The target is a DUF5615 domain-containing protein from an unclassified Aureispira.

Target sequence: MPHKFIAYRAVDSELIAAMRSNQHEVYYATELDADTSEEALCQKANGERYILLTGDKAFAQELYENQRIQFGLMLVDVREENVHARAKVVLDAIDENQDQLIGNFATVTKQSVRLKVIQGA

Starting minibinder sequence: SEAGVEVDEKDFSLMAFKQKNRDIYVLFVYVKEEAFKKLPKDIREKSEKADGKVKVGDLLIFVVNFKDIDELKKFADAIKKVLLN

Here is the predicted structure of the unmutated complex.
């Protein structure tokens, strides 16, 4: 089941390409105009119902704690040296969690996916 | 690599794995723009039609999916035939 993502901060290009090959719509921030603000990306995610995808743990925690993301938030925290192995873990996590990604802060590690309800959503 | 395809060269790289939940083989093709232009037209067209595309500077990353490992190997071999010579 395809989902919509905005990839922003510390997201592997390989993961983006692989997610697109799985028919997910991925709005890749590196392909955006350099002037696109972080706040504009958050507003787009909430307003157009994109899951915000990031590899930046501190950024993800700030987004969650300050309720800046309301539709869905995914942190990729896969401690694996091989970039393709990391992409595979995330693809599997998305396929295995489907509708559970909506309304939740999902933290993806090599071992598990942890879900926390987004407050005020 | 789980699919037995792995190449890491100056102007291109190939890497593949099996995505069990979807029962497909996934081939990553890394190729610089200059090298991509040297590929046969049918290979370039299949790569450009792939949904899994990202460009990073002059590096093109394509992800092409196959149900059949032998088709993946034929595609990879066609690329290697051109770019390793």
């Amino acid at each position: 089941m395809p989902h919509k993502f905005i990839a922003y901060r510390a997201v592997d290009s390989e993961l983006i390409a692989a997610m697109r090959s799985n028919q997910h719509e991925v709005y890749y921030a590196t392909e955006l105009d350099a002037d696109t603000s972080e706040e504009a990306l958050c507003q787009k995610a909430n307003g157009e119902r994109y899951i915000l995808l990031t590899g930046d743990k501190a950024f993800a925690q700030e987004l969650y704690e300050n309720q800046r993301i309301q539709f869905g938030l995914m942190l990729v925290d896969v401690r694996e040296e091989n970039v393709h192995a990391r992409a595979k873990v995330v693809l599997d996590a998305i396929d295995e969690n489907q509708d559970q990604l909506i309304g939740n802060f999902a933290t993806v590690t090599k071992q598990s996916v942890r879900l926390k309800v987004i407050q005020g959503a | 690599s789980e699919a037995g395809v792995e190449v890491d060269e100056k102007d291109f790289s190939l890497m593949a794995f099996k995505q069990k939940n979807r029962d497909i083989y996934v081939l990553f093709v890394y190729v610089k723009e200059e090298a991509f232009k040297k590929l046969p037209k049918d290979i370039r067209e299949k790569s450009e039609k792939a949904d899994g595309k990202v460009k990073v500077g002059d590096l093109l990353i394509f992800v092409v999916n196959f149900k059949d490992i032998d088709e993946l190997k034929k595609f990879a071999d066609a690329i290697k035939k051109v770019l390793l010579n």

Every structure and every effect on binding here is computed rather than measured, so take each as a presumably reasonable guess.

## Mutant 1: two loop positions

We begin with leucine in place of both Arg22 and Gly52 in the binder, which is predicted to impair binding severely. Arg22 normally hydrogen-bonds to the target's Asn22 and forms a salt bridge with its Asp95, while Gly52 grazes the target's Ala17, Arg20 and Ser21. A leucine side chain cannot supply arginine's polar bonds. That may be the trouble, but the mutant cannot be placed reliably on the target.

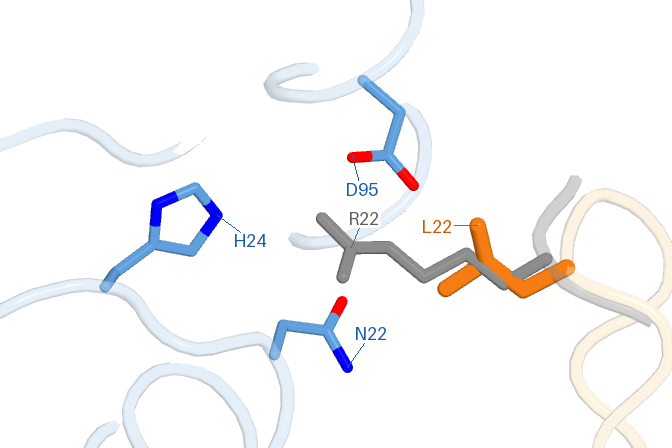
Leucine in place of Arg22, overlaid on the starting pose, with the old side chain gray, the new one orange, and target Asn22, His24 and Asp95 blue. Dashes in these pictures mark polar contacts in a single prediction; a bond that most other predictions lack is treated as absent in the text.

## Mutant 2: two charged residues

Next, the binder gets aspartate in place of Glu2 and histidine in place of Arg22. The pair is predicted to impair binding sharply. The shorter acid loses the salt bridge to target Lys88. Histidine hydrogen-bonds to target Asp95, but gives up the salt bridge there and the bonds to target Asn22. Reach and charge may matter in these loops.

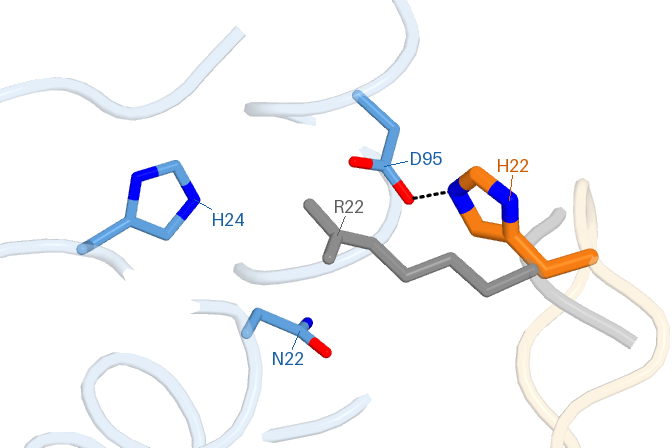
Histidine in place of Arg22, beside target Asn22, His24 and Asp95.

## Mutant 3: loops and the second strand

Tyrosine in place of the binder's Glu2, leucine in place of Met15 and alanine in place of Gly52 are together predicted to impair binding. Leucine rests against target His84 as methionine does, and alanine makes closer contact with target Arg20 and Ser21. The visible loss, and so a plausible cause, is the salt bridge to target Lys88.

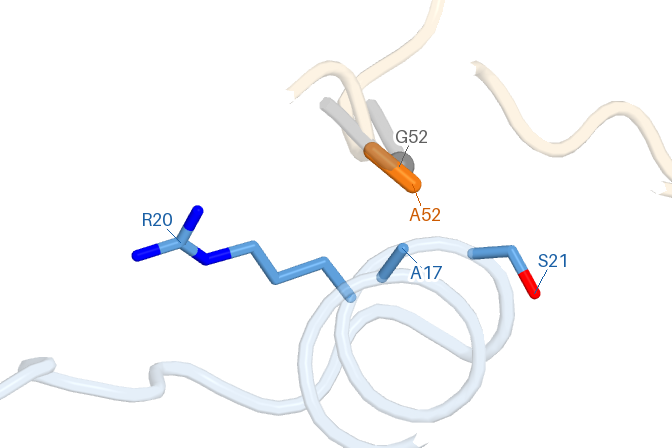
Alanine in place of Gly52, near target Ala17, Arg20 and Ser21.

## Mutant 4: the second strand and its loop

Now take isoleucine in place of Met15 and lysine in place of Gln19. These binder swaps are predicted to impair binding greatly. Isoleucine still meets target His84. Lysine keeps the hydrogen bond to target Asn22 and adds a salt bridge to target Asp95, but both it and the binder's Phe17 lose touch with target Leu91. The binder's Asn21 and Arg22 also shed some hydrogen bonding. The new charge pair apparently cannot make up for this.

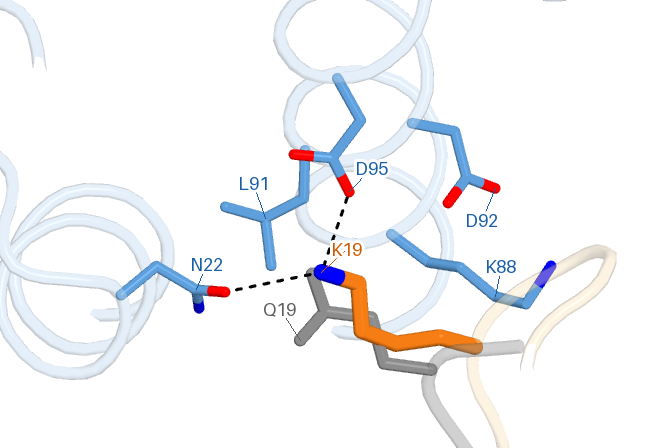
Lysine in place of Gln19, near target Asn22, Leu91 and Asp95.

## Mutant 5: across the strands

Here the binder has tyrosine in place of Phe17, methionine in place of Asp51, leucine in place of Val54 and arginine in place of Ile61. The set is predicted to impair binding severely, and no trustworthy complex emerges. In the incumbent, our best design so far, Phe17 lies against target His84, Lys88 and Leu91, and Val54 against target Ile16, Ala17 and Tyr28. Extra bulk or polarity could upset these largely nonpolar contacts.

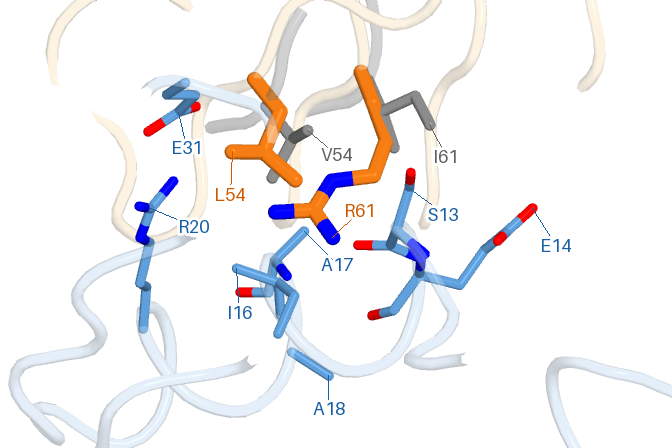
Leucine in place of Val54 and arginine in place of Ile61, overlaid on the incumbent's pose near target Ser13, Glu14, Ile16 and Ala17.

## Mutant 6: a glutamine and a glycine

Leucine in place of Gln19, with tyrosine in place of Gly52, is predicted to impair binding. Leucine retains the contact with target Leu91 but has no amide to bond with target Asn22. Tyrosine settles against target Ala17, while the neighboring binder Lys53 loses its backbone hydrogen bond to target Arg20. Trading polar bonds for nonpolar contact seems unhelpful here.

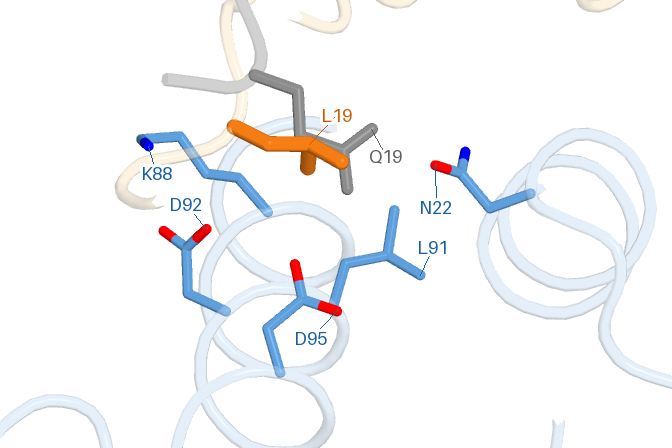
Leucine in place of Gln19, near target Asn22, Leu91 and Asp95.

## Mutant 7: a loop and two strands

This binder carries asparagine in place of Gln19, glutamine in place of Arg22, tyrosine in place of Phe28 and arginine in place of Asn65. It is a combination predicted to impair binding heavily. The original Gln19, Arg22 and Asn65 all hydrogen-bond to the target's Ser21–Asn22 stretch, so much of that network changes at once. The new arrangement is too uncertain to show what survives.

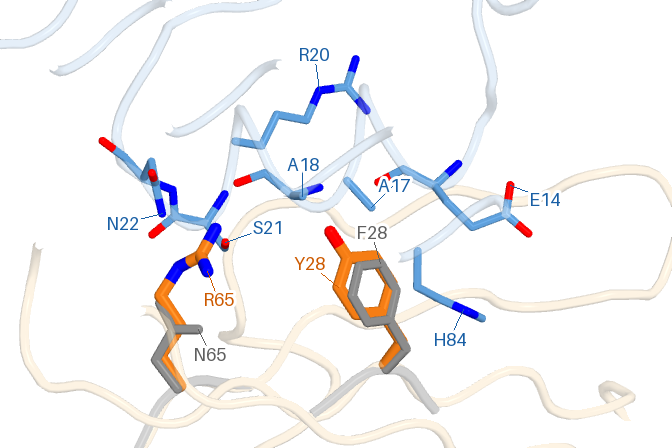
Tyrosine in place of Phe28 and arginine in place of Asn65, overlaid on the incumbent's pose near target Glu14, Ala18, Ser21 and His84.

## Mutant 8: strand neighbors and a glycine

With glutamine in place of Phe17, tryptophan in place of Lys18 and serine in place of Gly52, the binder's changes are predicted to impair binding drastically. There is no dependable structure to read. Still, a flexible, polar amide seems a poor substitute for the ring that covers target His84, Lys88 and Leu91, though the other swaps may contribute.

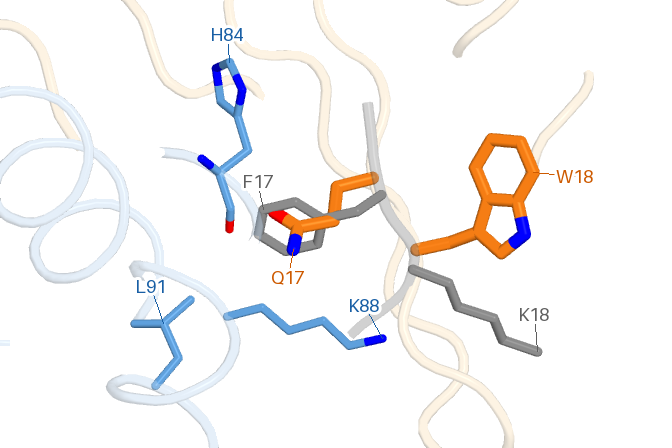
Glutamine in place of Phe17 and tryptophan in place of Lys18, overlaid on the incumbent's pose beside target His84, Lys88 and Leu91.

## Mutant 9: charges and a ring

Arginine in place of the binder's Glu2, valine in place of Arg22 and tyrosine in place of Phe28 are predicted to impair binding greatly. The mutant's placement is unresolved, but the swaps remove the opposite charges that pair with target Lys88 and Asp95. They also add a hydroxyl to a ring that sits against target Glu14, Ala18 and His84, where room may be scarce.

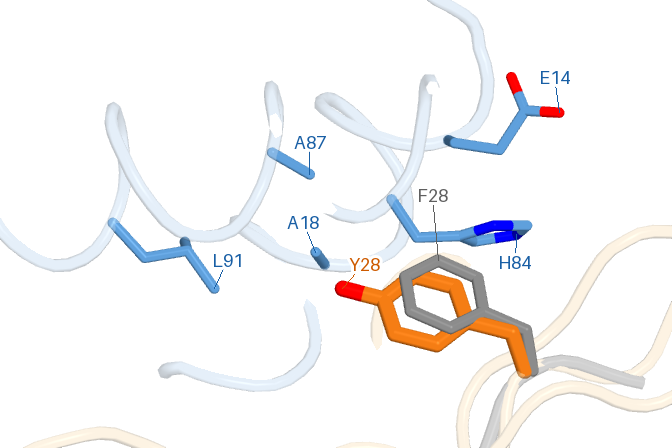
Tyrosine in place of Phe28, overlaid on the incumbent's pose near target Glu14, Ala18 and His84.

## Mutant 10: a methionine and an asparagine

Now the binder takes tyrosine in place of Met15 and valine in place of Asn21. Binding is predicted to stay about the same. Tyrosine preserves the contact with target His84. Valine gives up hydrogen bonds to target Asp92 and Glu96 but lies against target Asp95 and Glu96, suggesting those bonds are dispensable. The starting design remains the incumbent.

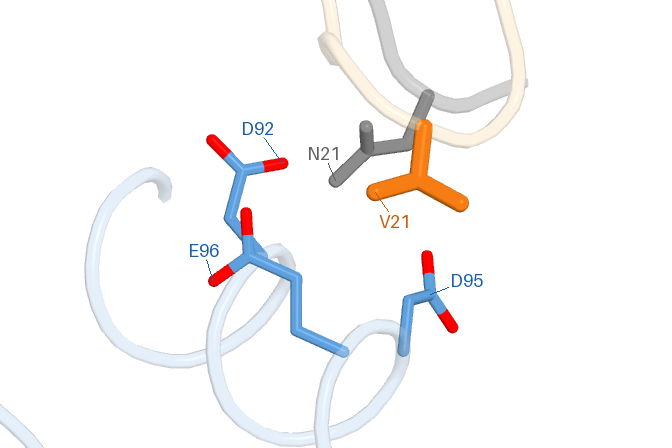
Valine in place of Asn21, beside target Asp92, Asp95 and Glu96.

## Mutant 11: two strands and a loop

Glutamate in place of Met15, phenylalanine in place of Gln19 and valine in place of Tyr30 are predicted to impair binding severely. The binder loses the groups that hydrogen-bond to target Asn22, Glu14 and His84, and gains a negative charge where methionine meets target His84. Any of this could hurt, and without a credible complex we cannot say which does.

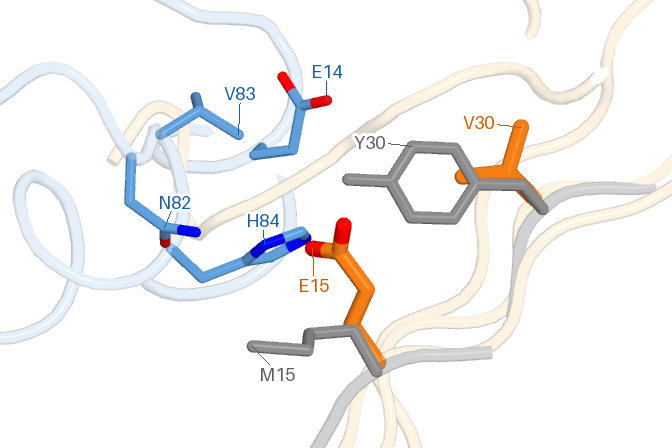
Glutamate in place of Met15 and valine in place of Tyr30, overlaid on the incumbent's pose near target Glu14, Asn82 and His84.

## Mutant 12: an acid and a ring

Consider lysine in place of the binder's Glu2 and histidine in place of Phe17. They are predicted to impair binding by a wide margin. Reversing the charge ends the salt bridge to target Lys88. The smaller, more polar ring only brushes target His84 and Lys88 and no longer reaches target Leu91. Both swaps appear to loosen the same patch.

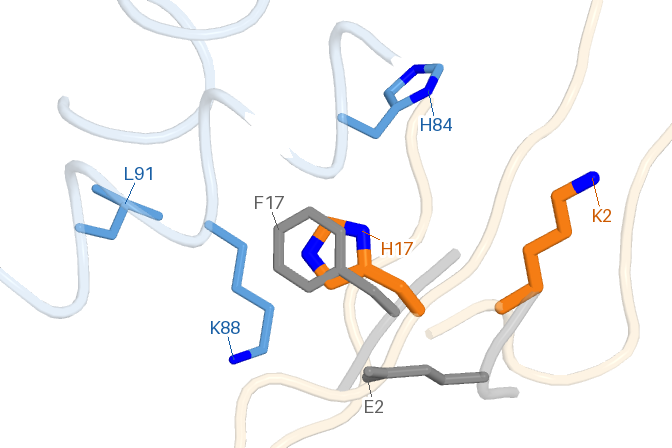
Histidine in place of Phe17 and lysine in place of Glu2, with target His84, Lys88 and Leu91.

## Mutant 13: the edge of the interface

Proline in place of the binder's Asp51, together with valine in place of Ile61, is predicted to improve binding. Both original residues only skim the target. Proline now leans on target Arg20 and may stiffen its own loop, while valine, on the fifth strand, makes no lasting contact. Binder Val54 trades target Ile16 for target Ser13, and binder Lys53 loses its backbone bond to target Arg20, so the contacts explain the gain only partly. Both swaps enter the incumbent.

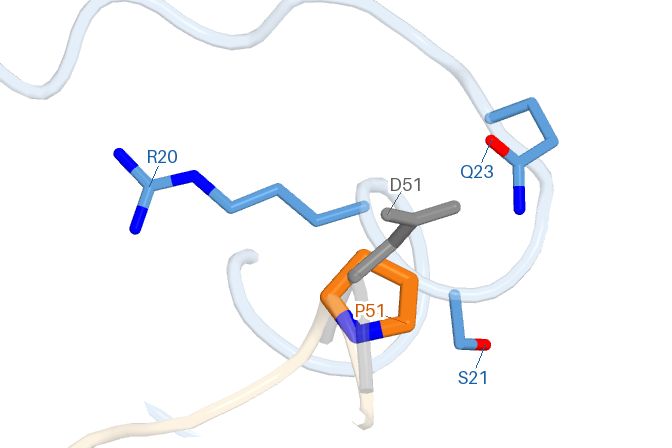
Proline in place of Asp51, beside target Arg20, Ser21 and Gln23.

## Mutant 14: three scattered sites

On that binder we put valine in place of Ala3, tyrosine in place of Met15 and leucine in place of Pro51. The trio is predicted to improve binding. Position 3 stays clear of the interface, tyrosine keeps methionine's contact with target His84, and leucine meets target Gln23 where proline meets target Arg20. These modest changes offer no clear explanation. All three swaps carry forward.

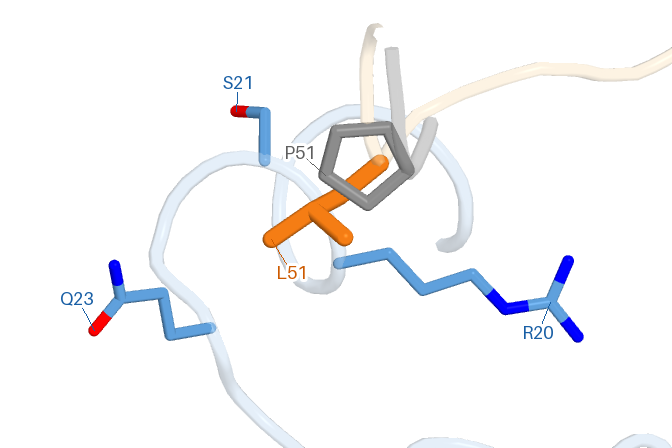
Leucine in place of Pro51, beside target Arg20, Ser21 and Gln23.

## Mutant 15: three aromatic residues

Next come tyrosine in place of Phe17, glutamine in place of Phe28 and leucine in place of Tyr30, all on the binder's strands. They are predicted to impair binding. Tyrosine keeps target Lys88 but loses target His84, Ala87 and Leu91. Glutamine hydrogen-bonds to target His84 yet leaves target Glu14 and Ala18, and leucine hardly reaches the target. New hydrogen bonds elsewhere seem unable to replace the broad aromatic contact.

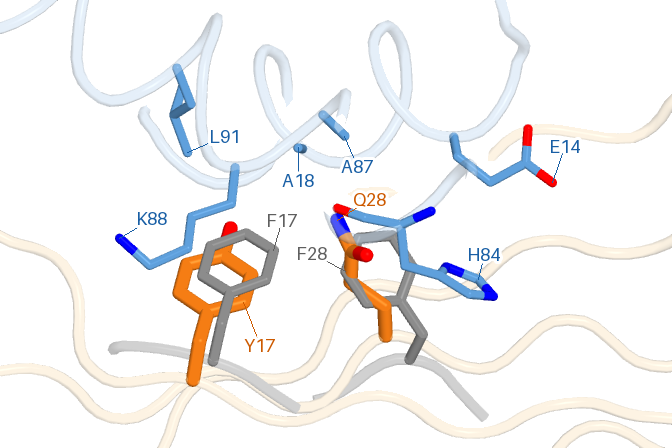
Glutamine in place of Phe28 and tyrosine in place of Phe17, near target Glu14, Ala18, His84, Lys88 and Leu91.

## Mutant 16: a loop, two strands and a helix

The binder now receives lysine in place of Asn21, aspartate in place of Tyr30, and isoleucine in place of both Val61 and Lys80. This set is predicted to improve binding. Lysine gives up a hydrogen bond to target Glu96 but lies along target Asp95 and Glu96, whose negative charge should suit it. The restored Ile61 reaches target Ser13 and Glu14, while binder position 80 remains out of contact.

Aspartate keeps a hydrogen bond to target His84, though it brings a like charge close to target Glu14. Elsewhere, binder Glu6 bonds to target Asn82, and binder Tyr15 extends onto target Asn82 and Ala85. No single swap can take the credit, and all four join the incumbent.

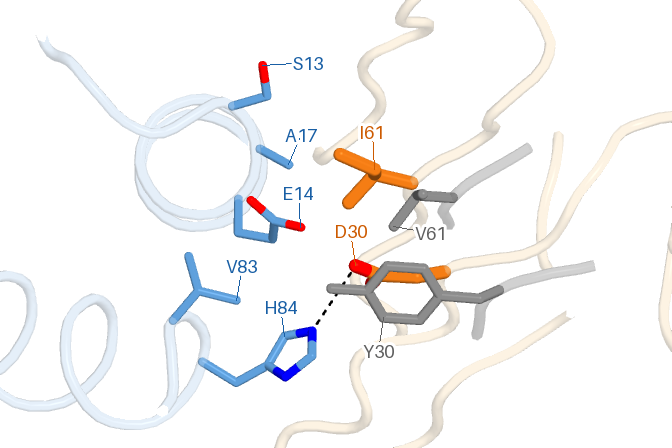
Aspartate in place of Tyr30 and isoleucine in place of Val61, near target Ser13, Glu14 and His84.

## Mutant 17: a tyrosine and two lysines

Histidine in place of the binder's Tyr15, glutamate in place of Lys20 and proline in place of Lys53 are predicted to impair binding sharply. Histidine holds on to target His84 but not target Asn82 or Ala85. Glutamate gains a salt bridge to target Lys88, but the backbone bond to target Asp92 disappears. Proline, which lacks a backbone NH and can distort a strand, loses the bond to target Arg20. These losses plausibly outweigh the new bridge.

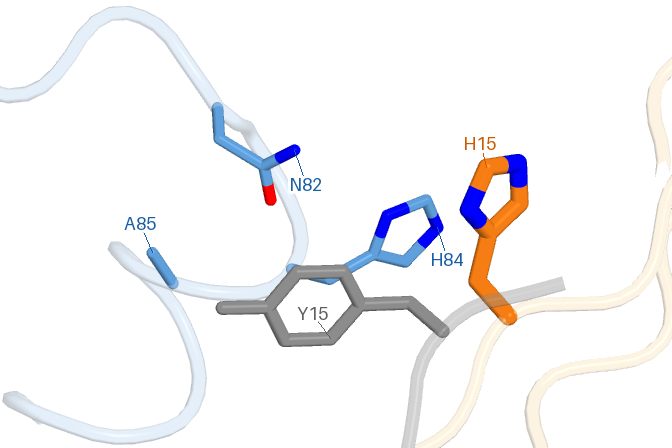
Histidine in place of Tyr15, beside target Asn82, His84 and Ala85.

## Mutant 18: the second and fourth strands

Here the binder has tryptophan in place of Phe17, phenylalanine in place of Gly52, isoleucine in place of Lys53 and asparagine in place of Val56. Together they are predicted to impair binding greatly. Tryptophan still covers target Lys88 and Leu91, and phenylalanine touches target Arg20, but binder positions 53 and 56 fall out of contact. The backbone bonds to target Arg20 and Asp92 vanish, perhaps because the added bulk shifts the binder.

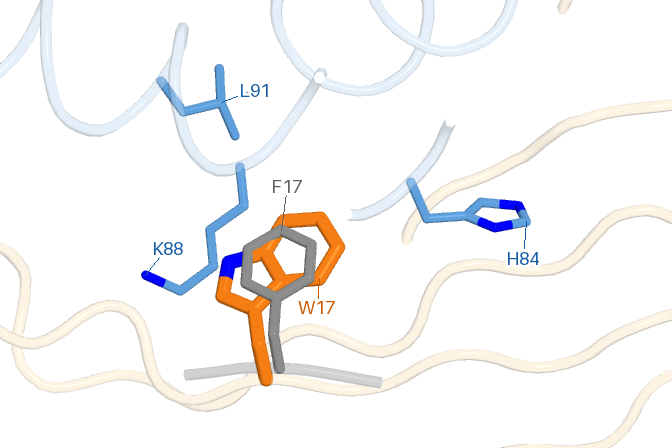
Tryptophan in place of Phe17, beside target His84, Lys88 and Leu91.

## Mutant 19: a ring and the nearby loop

Phenylalanine in place of the binder's Tyr15, serine in place of Gln19 and isoleucine in place of Lys21 are predicted to leave binding essentially unchanged. Phenylalanine covers target Asn82, His84 and Ala85 as tyrosine does, so the hydroxyl looks optional. Isoleucine keeps the contacts with target Asp95 and Glu96. Serine loses target Asn22 and Leu91, possibly offset by binder Lys20 reaching target Glu96. The incumbent stays.

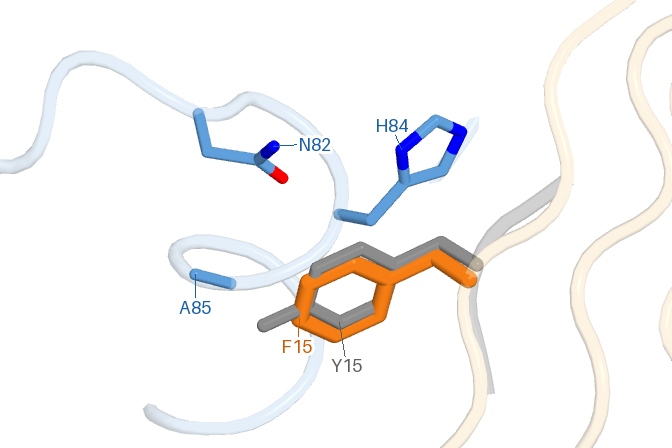
Phenylalanine in place of Tyr15, beside target Asn82, His84 and Ala85.

## What this target wants

The best design overall is mutant 16, which forms a confidently modelled interface and is predicted to bind far better than the start. It carries Val3, Tyr15, Lys21, Asp30, Leu51 and Ile80, with position 61 back at its original isoleucine.

Final sequence: SEVGVEVDEKDFSLYAFKQKKRDIYVLFVDVKEEAFKKLPKDIREKSEKALGKVKVGDLLIFVVNFKDIDELKKFADAIIKVLLN

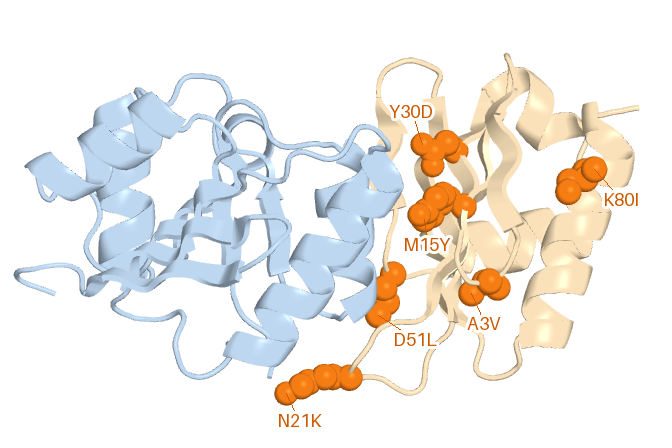
The whole final complex, with the target pale blue, the binder pale orange, and side chains that differ from the start as orange spheres.

The predictions favor a largely nonpolar face of binder strands laid against the target's helices. That means phenylalanine at 17 for target Lys88 and Leu91, phenylalanine at 28 for target Glu14, Ala18, His84 and Ala87, and tyrosine or phenylalanine at 15 around target His84. The binder's branched Val54, Ile61 and Val63 cover the target helix from Ser13 to Ser21.

Around that face, they favor arginine at 22 to pair with target Asp95, and backbone hydrogen bonds from binder positions 20 and 53. The best design also hydrogen-bonds to target Asn82 from Glu6 and to target His84 from Asp30. Binder positions 21 and 51 accept several kinds of side chain, and position 19 appears to tolerate serine as well as glutamine.

The predictions argue against replacing the binder's Glu2, Phe17, Arg22, Phe28 or Gly52, and against gaining a salt bridge at the cost of existing contacts. Because every mutant combines swaps, these preferences are inferred from recurring patterns, and none is established in isolation.